Q: The target is a Rhodobacterales ATPase of the T2SS/T4P/T4SS family: MKPTLQKLSPDVEFLDVIKEAIRMKENILVSAHDDADRIGFVDACLMYLAEVEPDEHCIILEDAAALHVTSSKMIKRTASEGNPMEELLLAALHKPAKRIIVAEARTGEIMTVLLSAWNWSHPGGMTAIAANSVVDALTRVQRLCAQEAPRGVEALIANSLDLIVHLARGSNGPRVTELARVKCVNETFVLKEIYT

The starting antibody Fv, numbered sequentially along each chain, is: VH: EVQLVESGGGLVQPGGSLRLSCAASGFSVGFSYMHWVRQAPGKGLEWVASILLLKREKSYADSVKGRFTISADTSKNTAYLQMNSLRAEDTAVYYCARGFVLGPDYGFQYWGQGTLVTVSS VL: DIQMTQSPSSLSASVGDRVTITCRASQSIGDALAWYQQKPGKAPKLLIYSASDLQSGVPSRFSGSRSGTDFTLTISSLQPEDFATYYCQQLYNSGSLVTTFGQGTKVEIK

Folding the sequences together gives this model.
């Protein structure tokens, strides 16, 4: 049995922010060092989404079939050599899904196109990145997007990305340890960490 | 390590047809604007056509509308220019170019080497 | 269609000279203008985008500016490797991208 969102976010204030972000179609970046922790948290968020919005059409793209969430409204697609993530994302953007989730955005092209699509037409998305903190996660997203534009990536990121959730391992396994919102002021990021 | 390699140029008679290919590497043709720009011998640059598969957009210069078709195939990561009803004034070196993902107004950062098309009887 | 009128058609200058090249757009395009350098037998190279922003790897002696629909490329101190033809390009997107180049300016070293 995969951990519930409540098990991964035992702090009630953090849990309430995450649940509201999912319900309010906020765009979420999941950050953790370990692949299993990122996958587990994305899975827990999607299970919650399927419970509270059972009619919400979602397309979920993954590099490997690792997510366990199932719903008649959630269509999962797995990348392969003949059908890479770029082709899956291109196809997903031409379908009538409400939300587009990429289990982990690994390239500048995928991250940049995903953020743009979330901002313009597909709010309520989610992706993950390997990182050691919310600050590190934001820096890594910026570095990926900078490969795809000479300037202006900070505004794109701040306008498209609503919440960063970081998990770290403690004595009882992975848990949400940092939660932050992103703003851009004078082409510079401002992280607003949420405290308990 | 973005690379663009044009091919398919050659000698063709007026009224003939030719298909140019632009093989891309280091990025996906599905997410970037892809452009064709031509240069007649001793003359300046002339934009010919653009495609963005992401948004299903194509555009053409007035001089080639109805005769040329731009397309792209993501499975081969290649853009194409189908040229029909060729005229002597279509004689040029044809360049393939890629713009930035985030904006067509950032100019054309990457160019191929060009392929020569000669339209002559 | 938006026409770009580039001037002069050619110029000669000495190493160290300040060189200016202008383009005029037939209508407002905001800052949607790029400048390119092309050497004989080579593909064009992007110098300036968004009217005034220097492309990575381009020497700081190159600069661009806008006044209304008039755009200027300046080379502050001409170097021997700057012998080339220069083109402006409008990139105004009003719903679809239709772009045009100026006719070019050949810069010759005296």
């Amino acid at each position: 049995m995969k951990p519930t969102l409540q098990k991964l976010s035992p702090d009630v204030e953090f849990l309430d922010v995450i649940k509201e972000a999912i319900r309010m179609k906020e765009n979420i970046l999941v950050s953790a060092h370990d692949d299993a922790d990122r996958i587990g948290f994305v899975d827990a968020c999607l299970m919650y989404l399927a419970e509270v919005e059972p009619d919400e059409h979602c397309i979920i793209l993954e590099d490997a079939a690792a997510l366990h969430v199932t719903s008649s409204k959630m269509i999962k697609r797995t990348a392969s050599e003949g059908n890479p993530m770029e082709e899956l994302l291109l196809a997903a953007l031409h379908k009538p899904a409400k939300r587009i989730i990429v289990a982990e955005a690994r390239t500048g092209e995928i991250m940049t196109v995903l953020l743009s699509a979330w901002n313009w037409s597909h709010p309520g998305g989610m992706t993950a990145i390997a990182a050691n903190s919310v600050v590190d996660a934001l820096t890594r997203v910026q570095r990926l997007c900078a490969q795809e534009a000479p300037r202006g990536v900070e505004a794109l990121i701040a306008n498209s990305l609503d919440l960063i959730v970081h998990l770290a391992r403690g004595s009882n396994g992975p848990r949400v340890t940092e939660l932050a919102r992103v703003k851009c002021v004078n082409e510079t990021f401002v992280l607003k960490e949420i405290y308990t | 390590e973005v690379q663009l390699v044009e091919s398919g140029g050659g000698l063709v008679q007026p009224g003939g047809s030719l298909r140019l290919s632009c093989a891309a590497s280091g990025f996906s043709v599905g997410f970037s604007y892809m452009h064709w720009v031509r240069q007649a011998p001793g003359k300046g640059l002339e934009w010919v056509a653009s495609i963005l598969l992401l948004k299903r957009e194509k555009s053409y210069a007035d001089s080639v509308k109805g005769r040329f078709t731009i397309s792209a195939d993501t499975s081969k990561n290649t853009a194409y220019l189908q040229m029909n009803s060729l005229r002597a004034e279509d004689t040029a070196v044809y360049y393939c170019a890629r713009g930035f993902v985030l904006g067509p107004d950032y100019g054309f950062q990457y160019w191929g080497q060009g392929t020569l098309v000669t339209v002559s009887s | 269609d938006i026409q770009m009128t580039q001037s002069p058609s050619s110029l000669s200058a000495s190493v160290g000279d300040r060189v200016t090249i202008t383009c005029r757009a037939s209508q407002s395009i905001g800052d949607a203008l790029a400048w390119y350098q092309q050497k004989p037998g080579k593909a064009p190279k992007l110098l300036i985008y968004s009217a005034s922003d220097l492309q990575s790897g381009v020497p700081s002696r190159f600069s661009g500016s806008r006044s209304g629909t008039d755009f200027t490329l300046t080379i502050s101190s001409l170097q021997p490797e700057d012998f080339a033809t220069y083109y402006c390009q409008q990139l105004y997107n009003s719903g679809s991208l239709v772009t045009t180049f100026g006719q070019g300016t050949k810069v010759e070293i005296k």

A: Every structure and binding outcome here comes from computation, not measurement.

Q: Does VH R98S+Y106T strengthen the hold on the target?

A: No, predicted binding gets far weaker. In CDR-H3, Arg98 forms a salt bridge with the target's Glu148, and Tyr106 rests against its Pro150. Serine lacks the charge and threonine the broad ring, so either could contribute. The variant cannot be placed reliably, and the starting design remains the template for the next round.

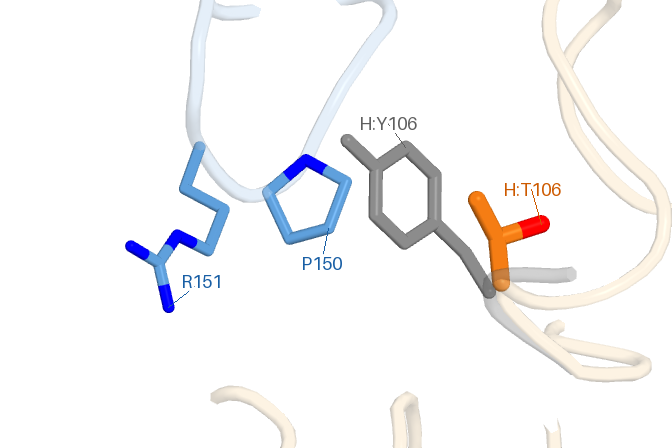
VH Y106T, overlaid on the earlier pose near target Pro150 and Arg151, with the old side chain gray, the new one orange and target residues blue. Only one of the repeated predictions is pictured each time, with dashes for its possible hydrogen bonds; the text goes by what most predictions agree on, which may be fewer bonds.

Q: Keep, cut or indifferent on VH F100Y?

A: Indifferent; predicted binding is flat. Phe100 in CDR-H3 touches the target's Pro150, and tyrosine also reaches Glu148 and Ala149. Meanwhile VH Thr74 loses its hydrogen bond to target Glu87. The added hydroxyl seems tolerated, but the template stays.

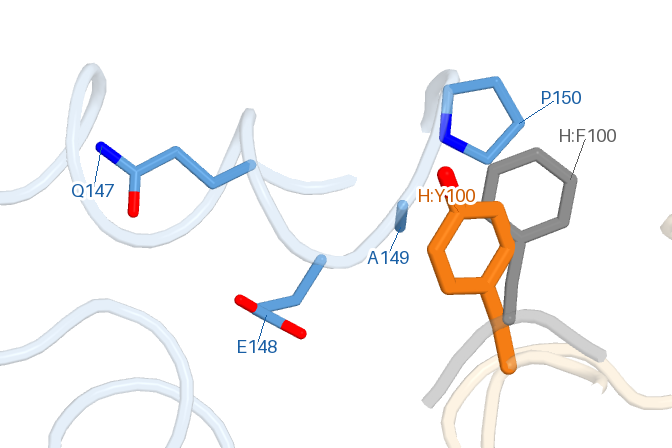
VH F100Y beside target Gln147, Glu148, Ala149 and Pro150.

Q: What is the expected effect of VH F31L+Y106L?

A: It is expected to diminish binding. Phe31 in CDR-H1 nestles among the target's Glu86, Leu89, Leu90, Glu109, Ile110 and Val113, whereas leucine retains only Glu86 and Val113. VH Leu106 still meets target Pro150. An underfilled pocket is a plausible cause, though neither change is isolated.

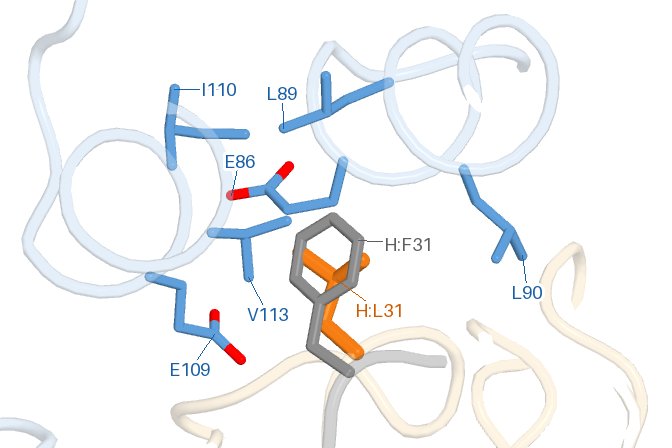
VH F31L among target Glu86, Leu89, Leu90, Glu109, Ile110 and Val113.

Q: Would VH R98Y be a gain or a loss?

A: A large predicted loss, with no dependable binding pose. Tyrosine cannot replace arginine's salt bridge to the target's Glu148. Together with the first round, this suggests that a long, positive side chain matters here.

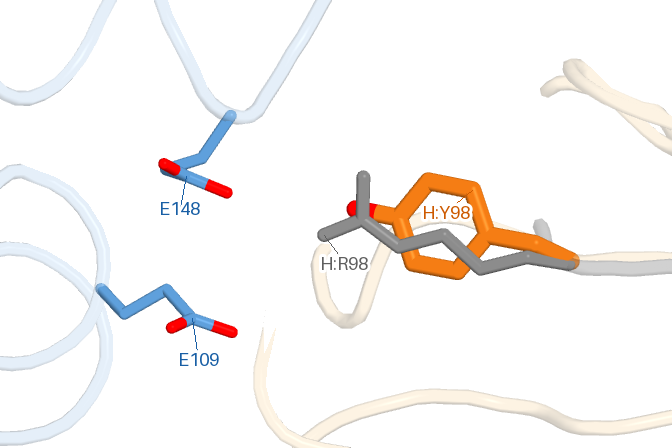
VH R98Y, overlaid on the earlier pose near target Glu109 and Glu148.

Q: How does predicted affinity respond to VL Y49L?

A: It holds about steady. This framework tyrosine lies against the target's Pro150, and leucine does too, while VH Tyr106 picks up contact with target Arg151. A nonpolar surface may be enough here. The template keeps tyrosine.

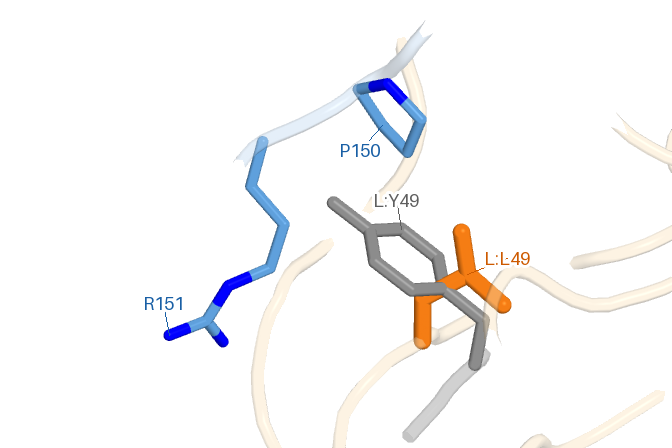
VL Y49L beside target Pro150 and Arg151.

Q: Does VH F31Y+F100Y tighten binding?

A: No, predicted binding is far weaker, and the pose becomes uncertain. F100Y alone is neutral, so suspicion falls on F31Y. Its hydroxyl may crowd the pocket lined by the target's Leu89, Leu90 and Val113, or be buried there without a partner.

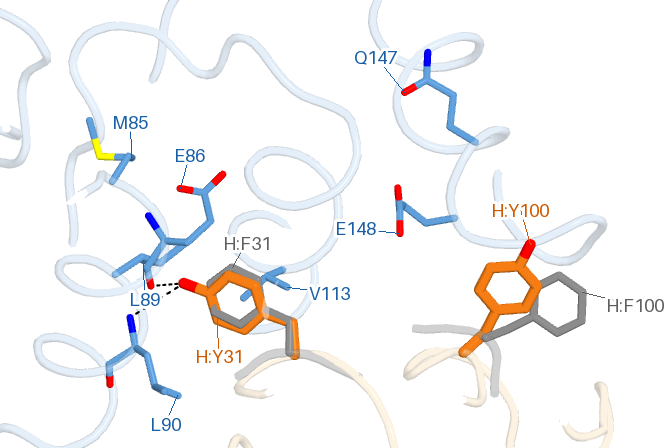
VH F31Y+F100Y with target Met85, Glu86, Leu89, Leu90, Val113, Gln147 and Glu148.

Q: What is your call on VH R56L + VL D53Y?

A: Keep; predicted binding improves, and this becomes the template. In CDR-H2, Leu56 touches the target's His94 as arginine does. In CDR-L2, Tyr53 trades aspartate's salt bridge with target Arg151 for a hydrogen bond and close packing, which suits arginine's flat, polar end. VH Tyr106 also gains contact with target Ala149 and a hydrogen bond to the Arg151 backbone, and VH Phe100 reaches Glu148. The new contacts cluster around this target loop, but the two changes share the credit.

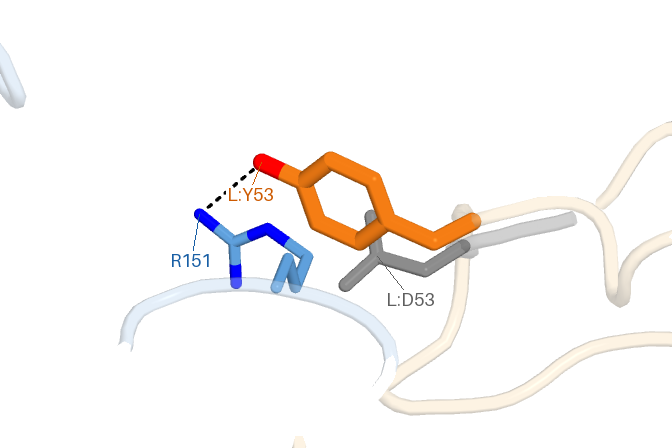
VL D53Y beside target Arg151.

Q: What should I expect from VH F27L + VL Y53H?

A: Binding is expected to diminish greatly. Position 27 in CDR-H1 only grazes the target's Glu109 with either residue. VL His53 still leans on target Arg151 but loses the hydrogen bond. Elsewhere, contacts come and go: VH Arg98 gains a salt bridge to Glu109, while VH Leu54 leaves target Val113. The missing bond may matter, or Phe27 may support its own loop.

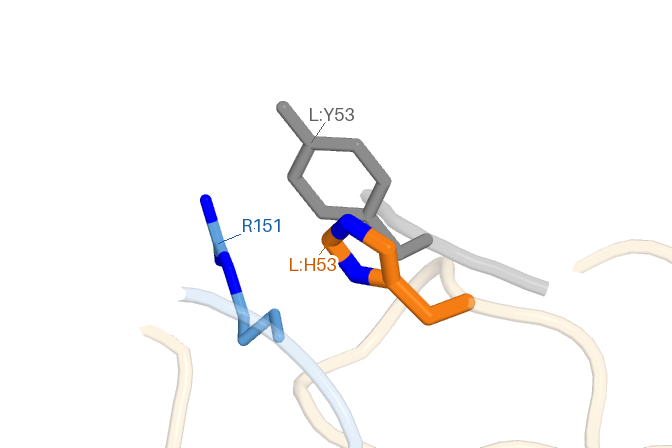
VL Y53H beside target Arg151.

Q: Is VH F31L+L54G a gain or a loss?

A: A large predicted loss, leaving no trustworthy pose. In the template, Leu54 of CDR-H2 covers the target's Val113 and Trp120, and its backbone bonds to His94. Glycine removes that side chain and may loosen the loop. With VH Phe31 also shrinking, neighboring hydrophobic contacts probably suffer together.

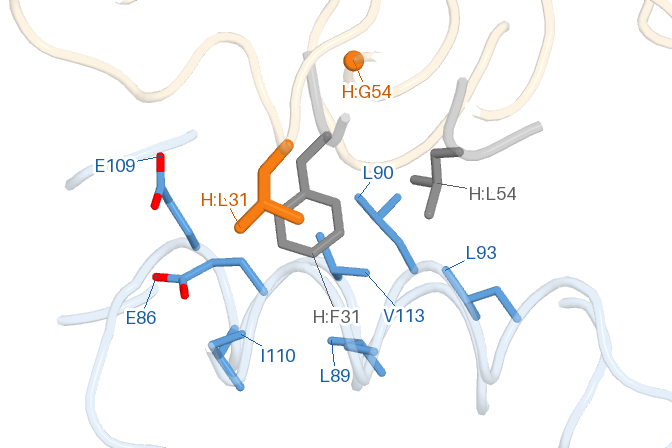
VH F31L+L54G with target Glu86, Leu89, Leu90, Leu93, Glu109, Ile110 and Val113.

Q: What happens to predicted affinity with VH L53P?

A: It stays roughly level. This CDR-H2 residue hydrogen-bonds to the target's His94 through its backbone, and proline preserves that bond, so the leucine side chain seems dispensable. VH Thr74 gains contact with target Leu90, and VH Val101 with Glu148, but the template is unchanged.

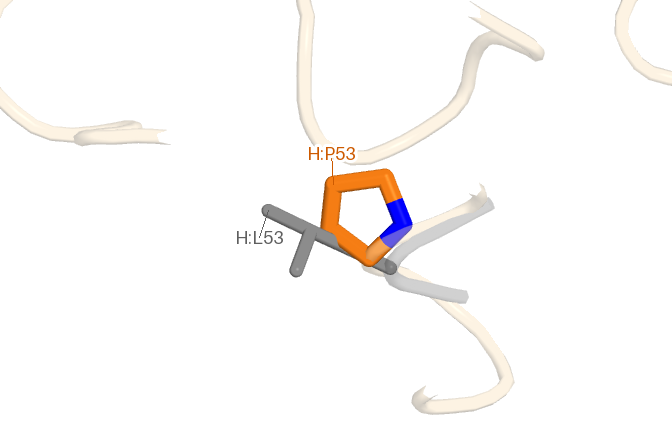
VH L53P, with no target residue near enough to be drawn.

Q: Does VH F27W + VL Y53G strengthen binding?

A: No, it is predicted to get much weaker. VH Trp27 merely brushes the target's Glu109 and Glu148, while VL Gly53 gives up both the packing and the hydrogen bond with Arg151. The pose shifts, and VH Tyr106 loses its own bond to Arg151. This fits a role for VL Tyr53, although VH Phe27 again changes alongside it.

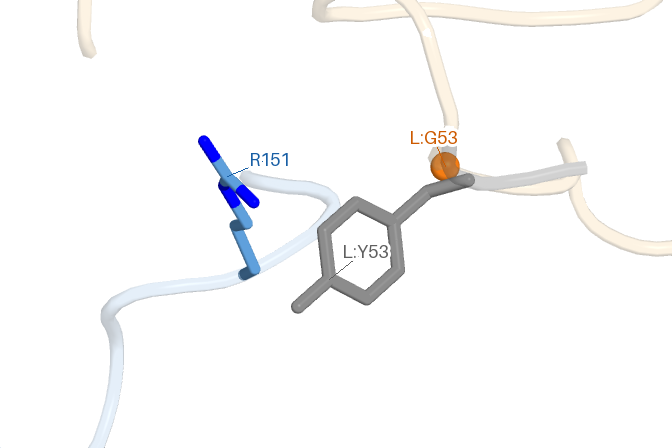
VL Y53G near target Arg151.

Q: Keep or cut VH F31D+F100P?

A: Cut; predicted binding worsens sharply, and no convincing pose emerges. Aspartate would bring negative charge into a greasy pocket flanked by the target's Glu86 and Glu109. Proline removes the ring lying along target Glu148, Ala149 and Pro150, and constrains CDR-H3. Either could be responsible.

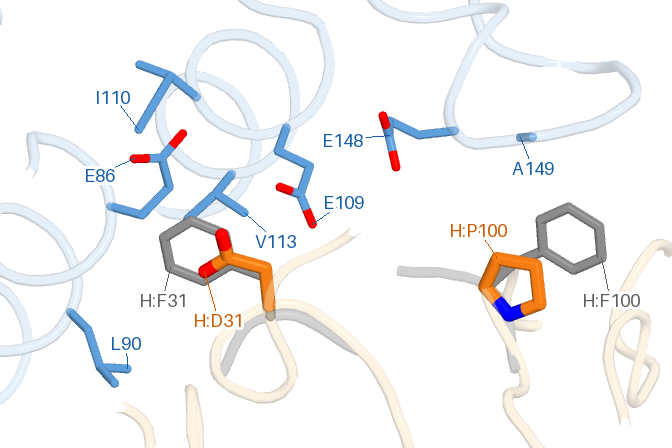
VH F31D+F100P, overlaid on the earlier pose near target Glu86, Leu90, Glu109, Ile110, Val113, Glu148 and Ala149.

Q: What effect is expected from VH G30R+L53E?

A: It is expected to diminish binding severely. Gly30 in CDR-H1 hardly meets the target's Leu90, whereas arginine contacts Glu86 and Leu90 and forms a salt bridge with Glu87. Yet VH Phe31 loses target Leu89 and Ile110, and VH Glu53 lacks the backbone bond to His94. The new bulk may displace a more valuable neighbor, though the glutamate could also hurt.

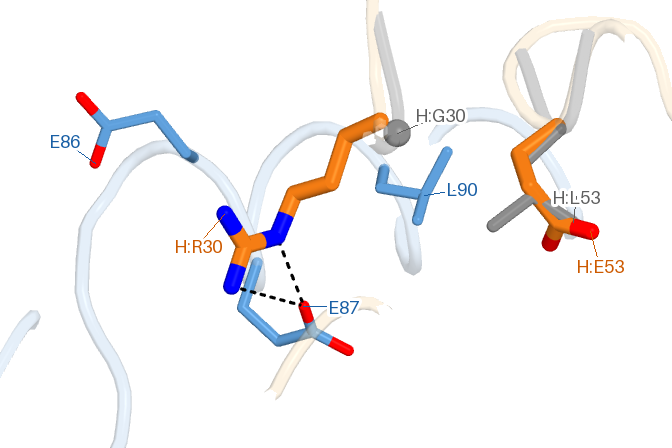
VH G30R+L53E near target Glu86, Glu87 and Leu90.

Q: Would VH V101F be a gain or a loss?

A: A predicted gain, and it becomes the template. Valine in CDR-H3 only skims the target's Thr112, Val113 and Glu148. Phenylalanine settles against Thr112, Val113, Ser116 and Trp120. The larger ring apparently fills spare room along this helix, outweighing VH Leu102's lost contact with target Ala149.

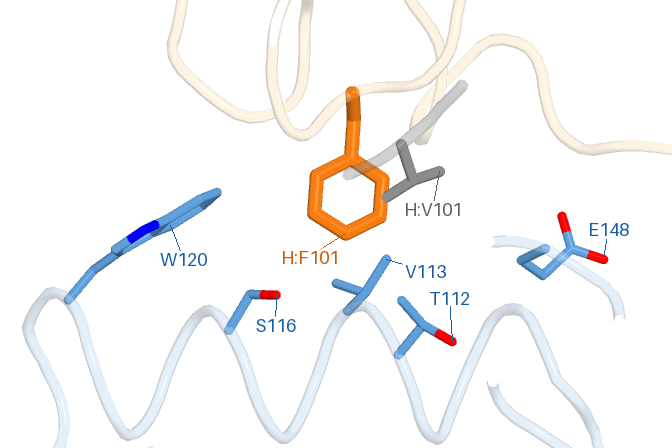
VH V101F with target Thr112, Val113, Ser116, Trp120 and Glu148.

Q: Describe the predicted affinity after VH G30L.

A: It falls steeply. Leucine adds packing against the target's Glu86 and Leu90, but VH Phe31 loses Leu90 and VH Ser75 loses its backbone bond to Glu87. As with arginine, a side chain here seems to disturb Phe31. Glycine's small size or backbone freedom may be what the loop needs.

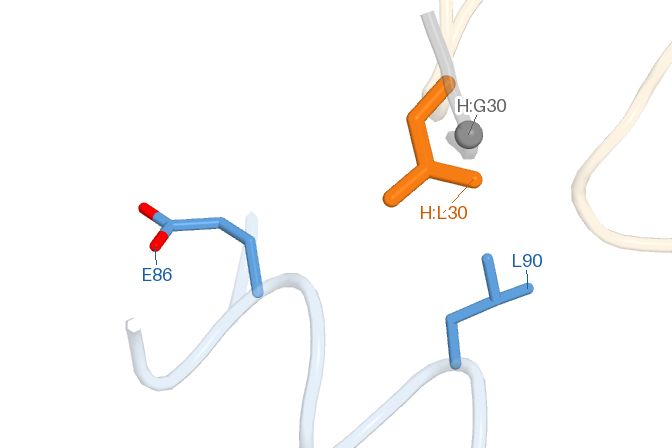
VH G30L beside target Glu86 and Leu90.

Q: Does VH L53P+L102T strengthen the hold?

A: Yes, predicted binding strengthens, and both changes enter the template. Pro53 keeps the backbone bond to the target's His94. In CDR-H3, Leu102 has only glancing contact with target Ser116, Trp120 and Leu156, while the smaller, polar threonine hydrogen-bonds to the Glu148 backbone and touches Ala149. L53P alone is neutral on an earlier template, so threonine is the likelier source.

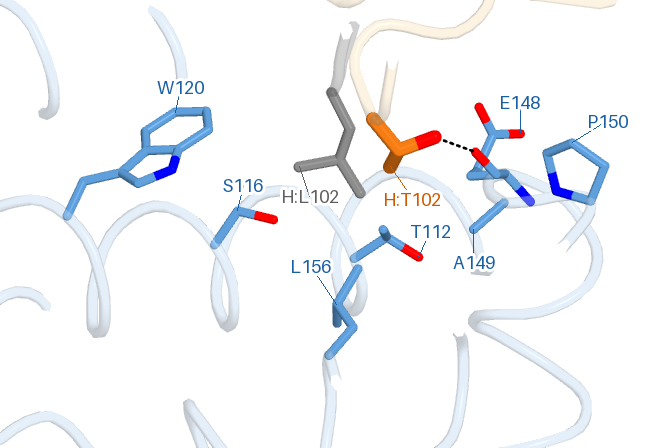
VH L102T with target Thr112, Ser116, Trp120, Glu148, Ala149, Pro150 and Leu156.

Q: And your call on VH T102P?

A: Cut; predicted binding worsens greatly. Proline touches the target's Thr112 but gives up the Ala149 contact and cannot donate a hydrogen bond to the Glu148 backbone. Leucine lacks that bond too, so proline's rigid backbone may impose a further cost.

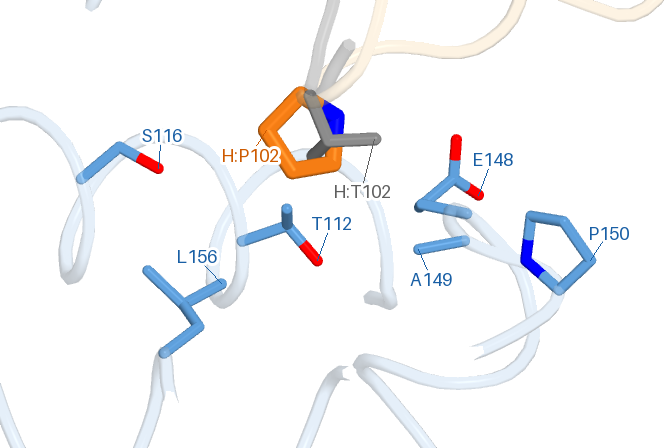
VH T102P with target Thr112, Ser116, Glu148, Ala149, Pro150 and Leu156.

Q: Which design comes out best?

A: The one carrying VH L53P+R56L+V101F+L102T and VL D53Y, predicted to bind far better than the start, with a confidently modelled interface: VH: EVQLVESGGGLVQPGGSLRLSCAASGFSVGFSYMHWVRQAPGKGLEWVASILPLKLEKSYADSVKGRFTISADTSKNTAYLQMNSLRAEDTAVYYCARGFFTGPDYGFQYWGQGTLVTVSS VL: DIQMTQSPSSLSASVGDRVTITCRASQSIGDALAWYQQKPGKAPKLLIYSASYLQSGVPSRFSGSRSGTDFTLTISSLQPEDFATYYCQQLYNSGSLVTTFGQGTKVEIK

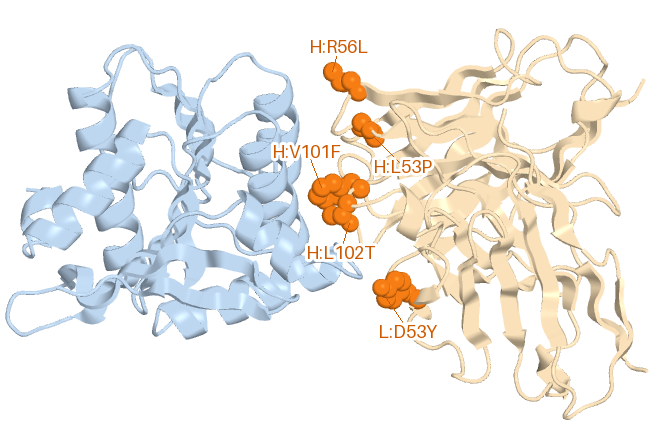
The final complex, with the target pale blue, the binder pale orange and side chains differing from the start as orange spheres.

Q: What does this target want from a binder?

A: On its helices, the predictions favor hydrophobic side chains that fit closely. VH Phe31 fills the pocket around target Leu89, Leu90, Ile110 and Val113, while VH Phe101 and Leu54 cover Val113 and Trp120. The CDR-H2 backbone bonds to target His94.

Around the target's Glu148 to Arg151, they favor well-placed polar groups among aromatic rings. VH Arg98 supplies a positive charge for Glu148, and VH Thr102 a hydroxyl suited to its backbone. VH Phe100 and Tyr106 lie against Pro150, and VL Tyr53 both touches and hydrogen-bonds to Arg151. There is latitude for tyrosine at VH 100, proline at VH 53 and leucine at VL 49.

They disfavor bulk at VH Gly30, loss of VH Arg98 and proline at VH 102. Replacing VH Phe31, VH Phe27 or VL Tyr53 also looks risky, though that evidence comes only from paired changes. Added contacts appear to help when they fill spare room without unseating the residues that already carry the interface.